Fitting a minibinder to a DUF1905 protein

How do you grip a surface crowded with lysines and arginines, yet dotted with aromatic rings and methionines? Its charged tips are comfortable in water, while its greasy parts prefer to be covered. This site on a DUF1905 domain-containing protein from Flavobacteriaceae poses that problem to a 68-residue, three-helix minibinder.

Target sequence: MKELKTAPFTVTLIDTYNIYIPYNIFRPFADQKMGRVQVEITHENYHLKFYAAVKRDKGSGDFKMMFSKQKQKELQINLGDSFTMQLFEDTSKYGVDVPEELEEVFLTDFEAFTIFETLTKGKQRSIIYGVKRFKTSQQKIDKALILCENLKRRNFDPMKIFKLE

Starting binder: QRPLTPFEEAVIALRDYLESDSDSDDEDDEDEAFASVYQNFPGDLDAFTPEQIAELFALIREHYRRRQ

Computed backbone of the complex, before any changes:
Amino acid sequence: MKELKTAPFTVTLIDTYNIYIPYNIFRPFADQKMGRVQVEITHENYHLKFYAAVKRDKGSGDFKMMFSKQKQKELQINLGDSFTMQLFEDTSKYGVDVPEELEEVFLTDFEAFTIFETLTKGKQRSIIYGVKRFKTSQQKIDKALILCENLKRRNFDPMKIFKLE
Amino acid sequence: QRPLTPFEEAVIALRDYLESDSDSDDEDDEDEAFASVYQNFPGDLDAFTPEQIAELFALIREHYRRRQ
């Protein structure tokens, strides 16, 4: 099976929060109901790969994705700058990279992992990103252990899942 | 006129994201919106108070409650 991708194309940053993608470029993904992609951006000597949700922009009829200030800084892109972009089919399991610490904890608690696998993709991503925000490896491990206990208790509330009662 | 705070920018970005998702009533769309806060917040969620983070999540829950 051949994975979907675009040719490289040029984008200009015109919005502080979004990249806009021409309708015709994204249409092959949209026709297959693909709402997430892997993105590659090149600007000067800076390169970045990431996953993104893509939505229709009602005003223009084109498509858009959120483009964080952190990524803009990493790529040295300011409003008005042009850069090269290429989109690929998202073939990842979760649409986000799983921290090594969370992977290791799931290897030791298969019951929690099995429950995690039953959640929606959005909830899985929320949990993975939640672990990623903790700064140290030990914090990630500690929070992943708490997460696993909450999963086994069927507590999936993103506001409470990293806390013990 | 005056610069927006990082939290005000996040609220605007989240509302724009949610308006783009207005044609879907899928339960997964609400979960995707929660994930979007963590993945794509322009700025630093670590700088927000728990009350501010709860406010962002409340915007998501209210949006999908109105559209049910």
């Amino acid at each position: 099976m051949k994975e979907l991708k675009t040719a490289p194309f040029t984008v200009t940053l015109i919005d502080t929060y979004n990249i806009y993608i021409p309708y015709n470029i994204f249409r092959p993904f949209a026709d297959q109901k693909m709402g997430r992609v892997q993105v590659e951006i090149t600007h000067e000597n800076y390169h970045l790969k990431f996953y993104a949700a893509v939505k229709r922009d009602k005003g223009s009829g084109d498509f858009k994705m959120m483009f964080s200030k952190q990524k803009q800084k990493e790529l040295q892109i300011n409003l008005g700058d042009s850069f090269t972009m290429q989109l690929f089919e998202d073939t990842s399991k979760y649409g986000v990279d799983v921290p090594e610490e969370l992977e290791e904890v799931f290897l030791t608690d298969f019951e929690a992992f099995t429950i995690f696998e039953t959640l929606t993709k959005g909830k899985q991503r929320s949990i993975i990103y939640g672990v990623k925000r903790f700064k140290t490896s030990q914090q990630k491990i500690d929070k992943a252990l708490i997460l696993c206990e909450n999963l086994k208790r069927r507590n999936f509330d993103p506001m409470k899942i990293f806390k013990l009662e | 006129q005056r610069p927006l705070t990082p939290f005000e920018e996040a609220v605007i970005a989240l509302r724009d994201y949610l308006e783009s998702d207005s044609d879907s009533d899928d339960e997964d769309d609400e979960d995707e919106a929660f994930a979007s806060v963590y993945q794509n917040f322009p700025g630093d969620l670590d700088a927000f108070t728990p009350e501010q983070i709860a406010e962002l999540f409340a915007l998501i829950r209210e949006h999908y409650r109105r559209r049910q």

All structures and binding changes here are computed, not measured. Each trial makes one or two swaps in the best design so far, and they carry forward only if the result outperforms it.

What happens if we swap glutamate 9 to phenylalanine and aspartate 31 to glutamate? Prediction: the modelled interaction holds steady. In the binder's first helix, Phe9 gives up a salt bridge to target Lys69 but lies against that lysine, Thr16 and Tyr17. In the second helix, Glu31 preserves the hydrogen bond to target Thr120 and the salt bridge to Lys123.

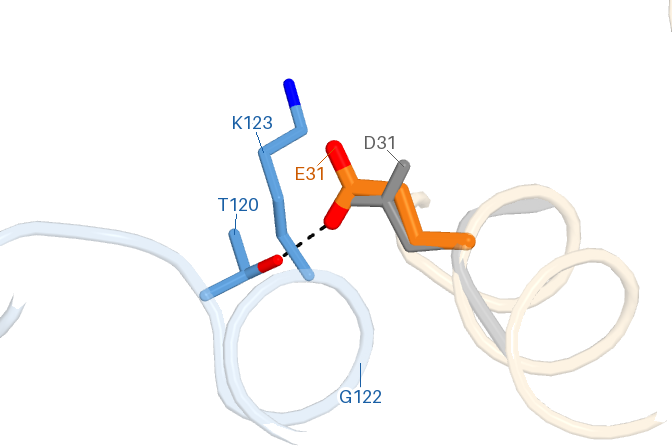
Aspartate 31 to glutamate, with the old side chain gray, the new one orange, and target Thr120, Gly122 and Lys123 blue. The close-ups each come from a single predicted structure, whose polar contacts are dashed; the text goes by what most predictions agree on, which may be fewer bonds.

What about phenylalanine 57 to leucine, in the third helix? Prediction: the design performs about the same in silico. Both side chains rest against target Met159, so a smaller hydrophobic group seems sufficient in this setting.

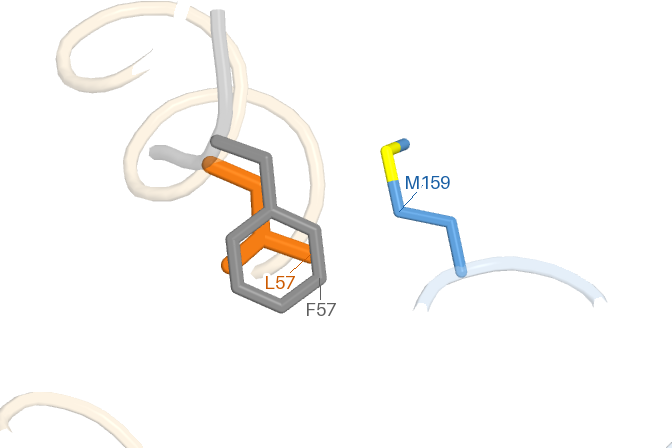
Phenylalanine 57 to leucine, beside target Met159.

How do glutamate 19 to aspartate and aspartate 46 to leucine fare together? Prediction: the modelled interaction gets stronger, and both swaps carry forward. Binder Asp19 adds a salt bridge to its backbone hydrogen bond with target Lys58. Binder Leu46 trades a salt bridge with target Arg133 for packing against Arg133 and Phe134. Either swap could account for the gain.

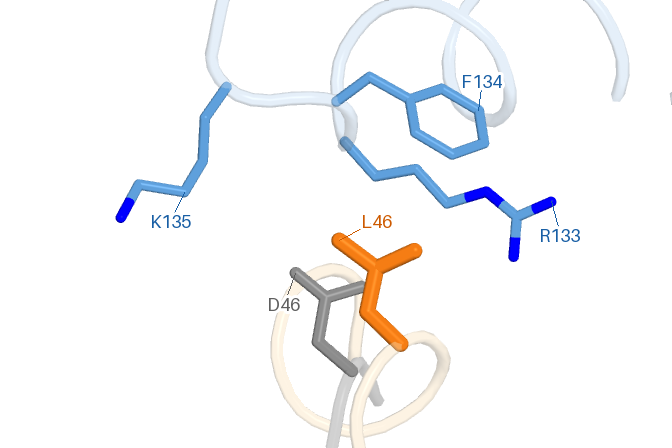
Aspartate 46 to leucine, near target Arg133, Phe134 and Lys135.

What comes of glutamate 32 to aspartate with tyrosine 38 to tryptophan, both in the second helix? Prediction: the pair underperforms badly in silico. Binder Asp32 forms salt bridges with target Arg36 and Arg125 but loses a hydrogen bond to the Gly122 backbone. Binder Trp38 lacks tyrosine's hydrogen bond to the backbone of target Pro158. These losses may outweigh the extra salt bridge.

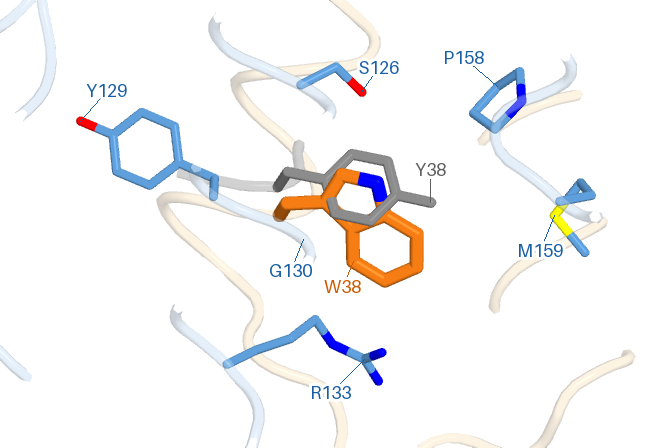
Tyrosine 38 to tryptophan, among target Ser126, Tyr129, Arg133 and Pro158.

And tyrosine 38 to valine with leucine 46 to glutamate? Prediction: little changes in the modelled interaction. Binder Val38 touches target Ser126 and Tyr129 without bonding to Pro158, while binder Glu46 only grazes target Arg133. The binder's Phe34 and Ile53 now meet target Met159, which may compensate.

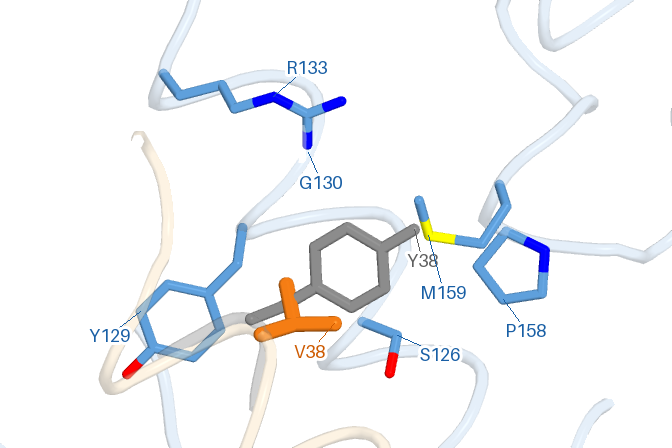
Tyrosine 38 to valine, among target Ser126, Tyr129 and Pro158.

What if we swap serine 36 to asparagine and alanine 54 to methionine? Prediction: the modelled interaction gets much weaker. Binder position 36 hardly reaches target Met66 either way, and Met54, in the third helix, makes fuller contact with target Met159 than alanine does. These contacts do not explain the drop.

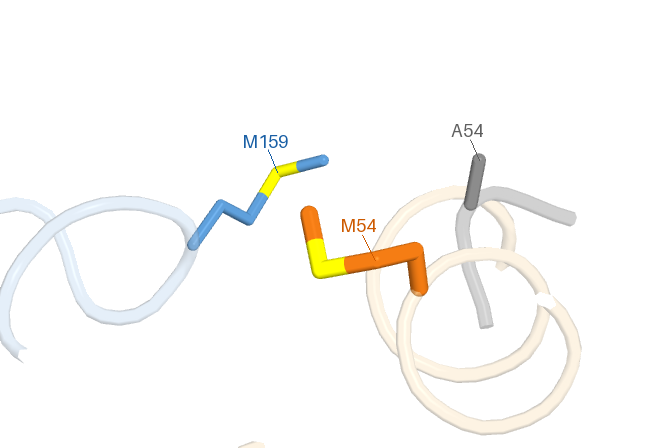
Alanine 54 to methionine, beside target Met159.

How does the binder take glutamate 32 to isoleucine plus leucine 46 to proline? Prediction: it underperforms by a wide margin in silico. Isoleucine cannot make glutamate's polar bonds to target Gly122 and Arg125, and proline gives up the packing against target Arg133 and Phe134. Proline can also disturb a helix, though this trial cannot separate the causes.

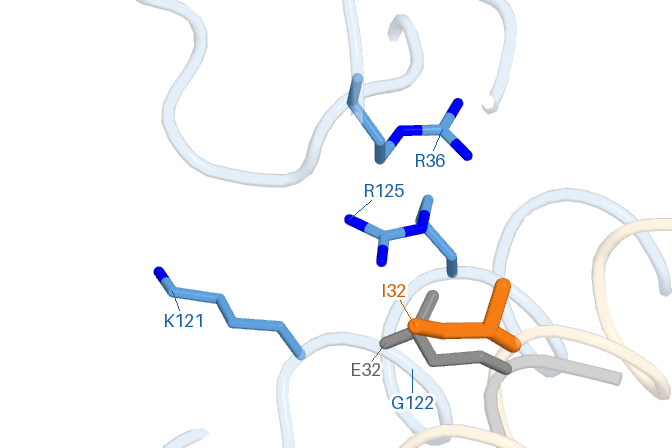
Glutamate 32 to isoleucine, near target Arg36, Gly122 and Arg125.

What does tyrosine 38 to leucine do alone? Prediction: the modelled interaction gets weaker. Leucine still touches target Ser126 but loses Gly130, Arg133 and Pro158, including the hydrogen bond. Tyrosine's reach and hydroxyl probably help, although the tolerated valine pair suggests they are not indispensable.

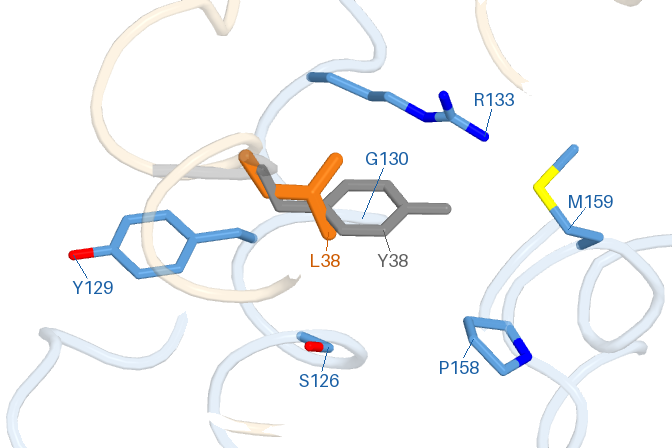
Tyrosine 38 to leucine, among target Ser126, Gly130, Arg133 and Pro158.

Where do glutamate 9 to tyrosine and glutamine 39 to phenylalanine lead? Prediction: to a far weaker modelled interaction. Binder Tyr9 loses the salt bridge to target Lys69, and binder Phe39 loses hydrogen bonds to target Tyr129 and the Tyr51 backbone. Since the first trial tolerates a ring at position 9, position 39 is the likelier cause, though it is not tested alone.

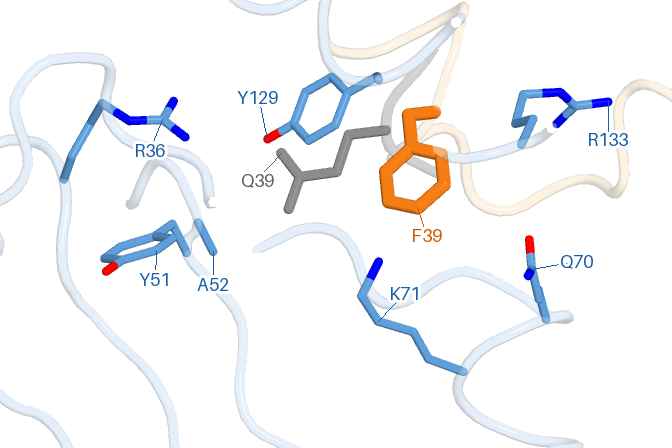
Glutamine 39 to phenylalanine, near target Tyr51 and Tyr129.

What follows from glutamate 9 to aspartate? Prediction: it outperforms the best design so far in silico and is kept. The shorter acid retains the salt bridge to target Lys69 and the packing against target Tyr17, and adds a hydrogen bond to that tyrosine. Removing one methylene apparently positions the carboxylate to serve both partners.

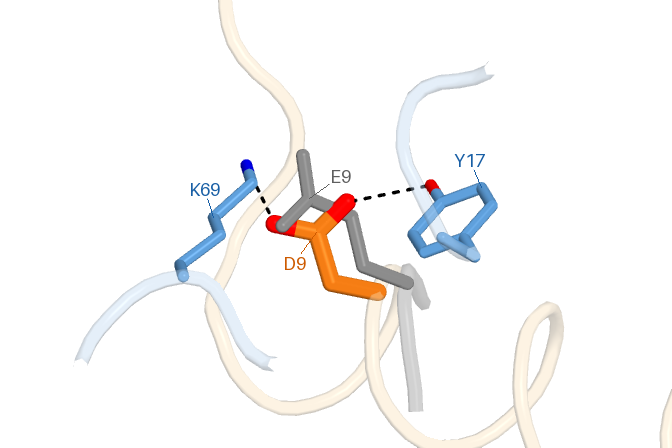
Glutamate 9 to aspartate, with target Tyr17 and Lys69.

How about aspartate 16 to asparagine with alanine 54 to leucine? Prediction: the modelled interaction weakens sharply. Neutral Asn16, in the first helix, replaces a salt bridge to target Lys64 and a hydrogen bond to Asn18 with a backbone hydrogen bond to Lys64. Binder Leu54 presses against target Met159. Lost charge may matter, but so may bulk, since both pairs that enlarge position 54 fare poorly.

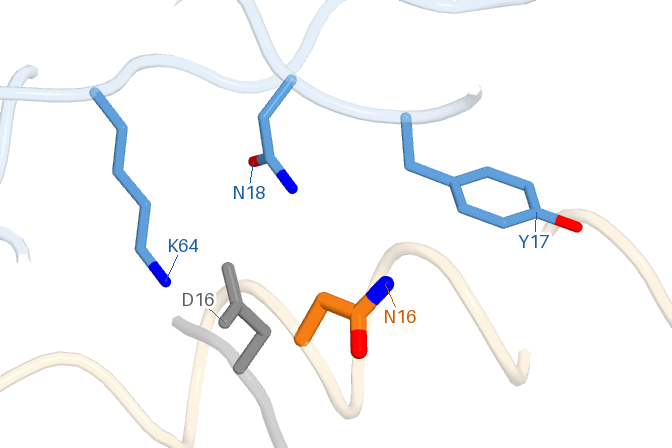
Aspartate 16 to asparagine, near target Tyr17, Asn18 and Lys64.

What does aspartate 28 to tyrosine do in the loop between the first two helices? Prediction: the design heavily underperforms in silico. The residue leaves target Thr120 for Lys55, and backbone hydrogen bonds disappear between binder Ser20 and target Lys55, and between binder Ala35 and target Ser126. The swap seems to shift the fit well beyond its own position.

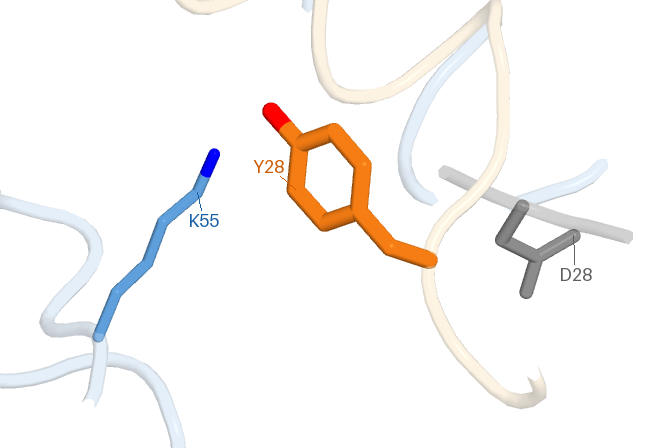
Aspartate 28 to tyrosine, beside target Lys55, with the old binder overlaid on the new pose.

How does phenylalanine 57 to leucine behave in the updated binder? Prediction: this time the modelled interaction gets much weaker. The ring now touches both target Pro158 and Met159, while leucine reaches only Met159. Binder Tyr38 also loses its hydrogen bond to that proline. A swap's cost can evidently depend on the rest of the design.

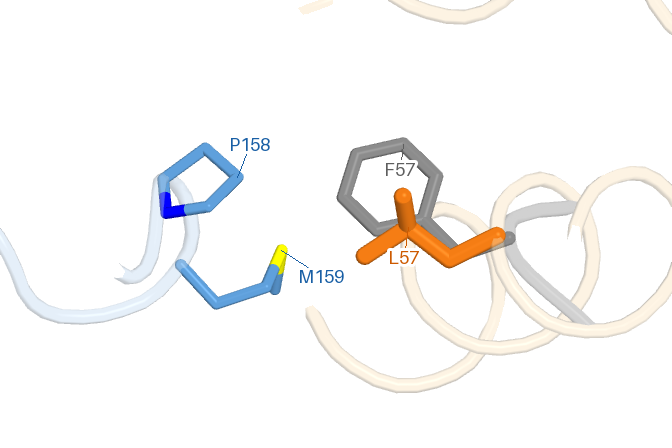
Phenylalanine 57 to leucine, beside target Pro158 and Met159.

What about glutamate 32 to serine alongside tyrosine 38 to leucine? Prediction: in silico, the pair falls far short. Binder Ser32 offers target Arg125 a hydrogen bond in place of a salt bridge, and binder Leu38 loses target Gly130, Pro158 and Phe162. Leucine alone already hurts an earlier design, and removing the acid may add to the damage.

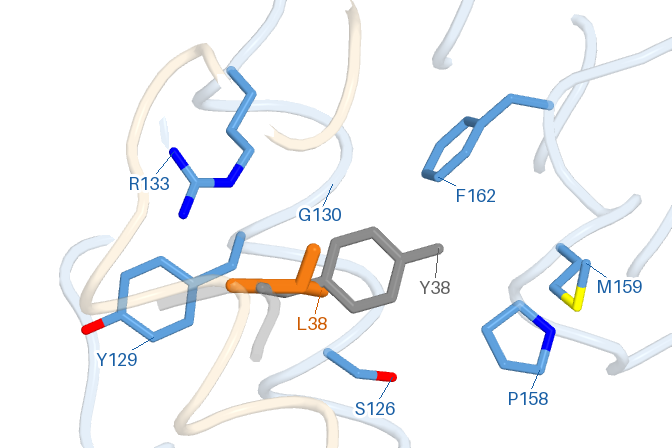
Tyrosine 38 to leucine, among target Ser126, Gly130, Pro158 and Phe162.

What happens with aspartate 23 to valine and proline 42 to glycine? Prediction: the modelled interaction gets stronger, and both swaps stay. Where aspartate only brushes target Ala30, the loop's Val23 nestles against Ala30, Lys33, Gly35 and Phe63. Binder Gly42 largely gives up proline's contact with target Arg133. The new hydrophobic packing is an appealing explanation, but glycine's flexibility could contribute too.

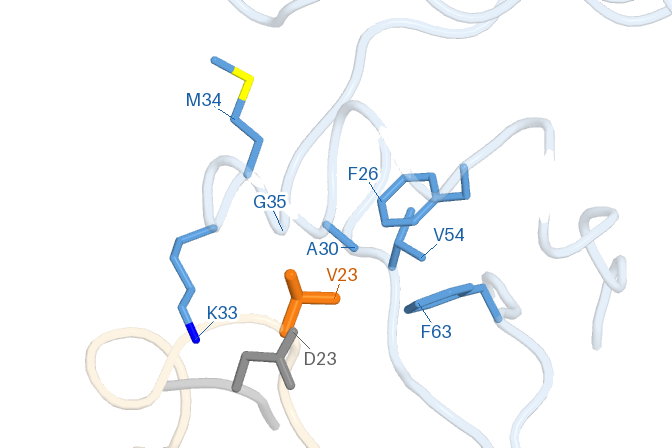
Aspartate 23 to valine, among target Ala30, Lys33, Gly35 and Phe63.

What is the effect of proline 50 to glutamate, in the third helix? Prediction: essentially a tie in silico. Proline has no lasting target contact, while glutamate forms a salt bridge with target Lys163. That pairing may only just repay the cost of drawing both charges away from water.

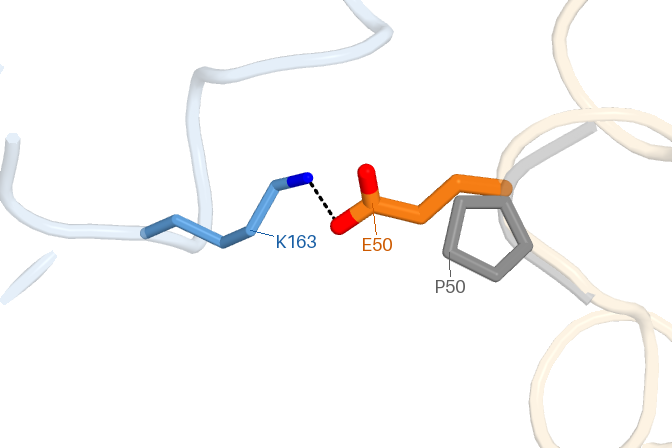
Proline 50 to glutamate, beside target Lys163.

How do tyrosine 17 to tryptophan and valine 23 to phenylalanine fare? Prediction: the modelled interaction is about as strong as before. Binder Trp17 keeps target Lys55 and Met66 and spreads onto their neighbours, while binder Phe23 adds target Phe26, Met34 and Val54. Binder Ser20 and Ser24 lose contacts, however, which may offset the broader packing.

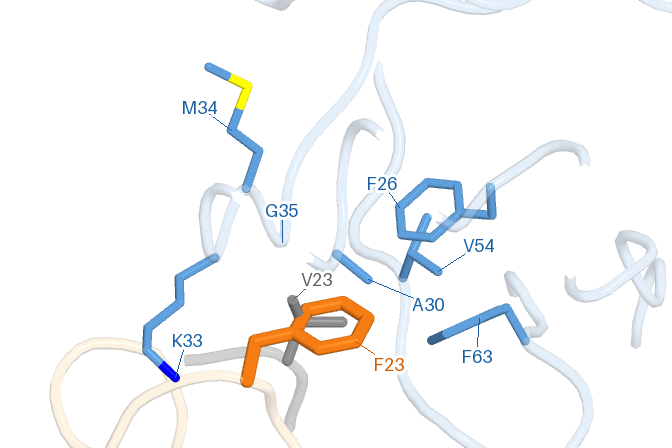
Valine 23 to phenylalanine, among target Phe26, Met34, Val54 and Phe63.

And glutamine 39 to glutamate with glycine 43 to proline? Prediction: the design stays level in silico. Binder Glu39 exchanges hydrogen bonds to target Tyr51 and Tyr129 for a salt bridge with Arg36, plausibly an even trade. Binder Pro43 leans on target Arg133, which glycine scarcely reaches.

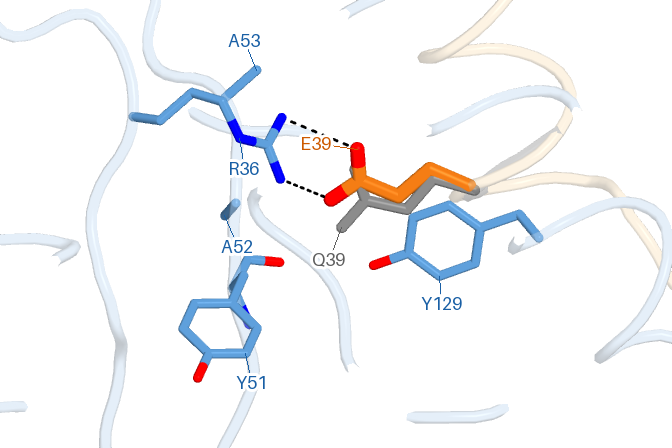
Glutamine 39 to glutamate, near target Arg36, Tyr51 and Tyr129.

What comes of aspartate 21 to tyrosine and serine 24 to glutamine, both in the loop? Prediction: no appreciable change in the modelled interaction. Position 21 still touches target Lys58 and bonds to Arg56 backbone to backbone, a link that needs no particular side chain. Binder Gln24 sits more loosely against target Lys33 than serine does.

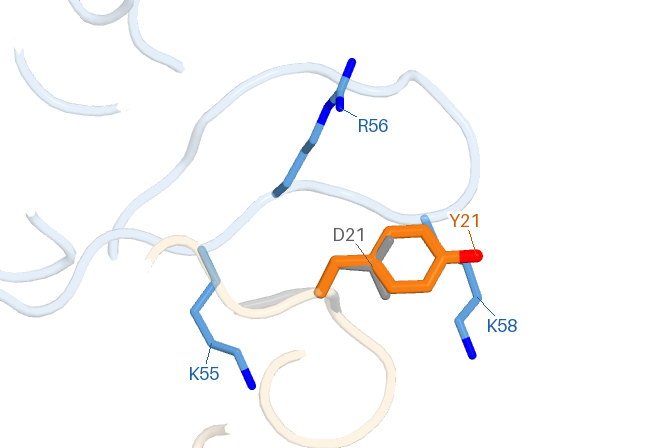
Aspartate 21 to tyrosine, near target Lys55, Arg56 and Lys58.

The best design overall carries glutamate 9 to aspartate, glutamate 19 to aspartate, aspartate 23 to valine, proline 42 to glycine and aspartate 46 to leucine. It far outperforms the starting binder in silico, and its interface is predicted with confidence.

Final binder: QRPLTPFEDAVIALRDYLDSDSVSDDEDDEDEAFASVYQNFGGDLLAFTPEQIAELFALIREHYRRRQ

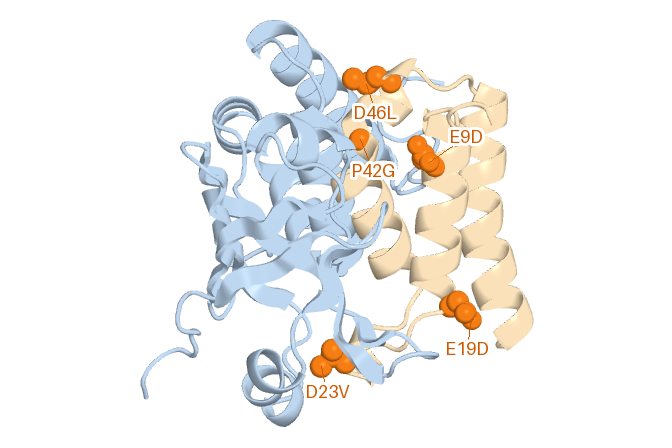
The final complex, with the target pale blue, the binder pale orange and the changed side chains as orange spheres.

So what does this target want? The predictions favor acids placed to meet its positive charges: binder Asp9, Asp16 and Asp19 facing target Lys69, Lys64 and Lys58, and binder Asp31 and Glu32 facing target Lys123 and Arg125. Length can matter, with aspartate preferred over glutamate at position 9.

They also favor hydrophobic cover between those charges. Binder Val23 by target Phe63 and binder Leu46 by target Phe134 each arrive in a winning pair, and binder Phe57 covers target Pro158 and Met159. In the second helix, Tyr38 combines packing with a hydrogen bond, and position 39 appears to suit a polar glutamine or glutamate.

The predictions argue against leucine at binder position 38, tyrosine at 28 and, in the improved design, leucine at 57. With less certainty, because the swaps come in pairs, they also discourage replacing Glu32, neutralizing Asp16, enlarging Ala54, or putting phenylalanine at 39 or proline at 46. An extra salt bridge or a bigger ring does not by itself ensure a stronger modelled interaction.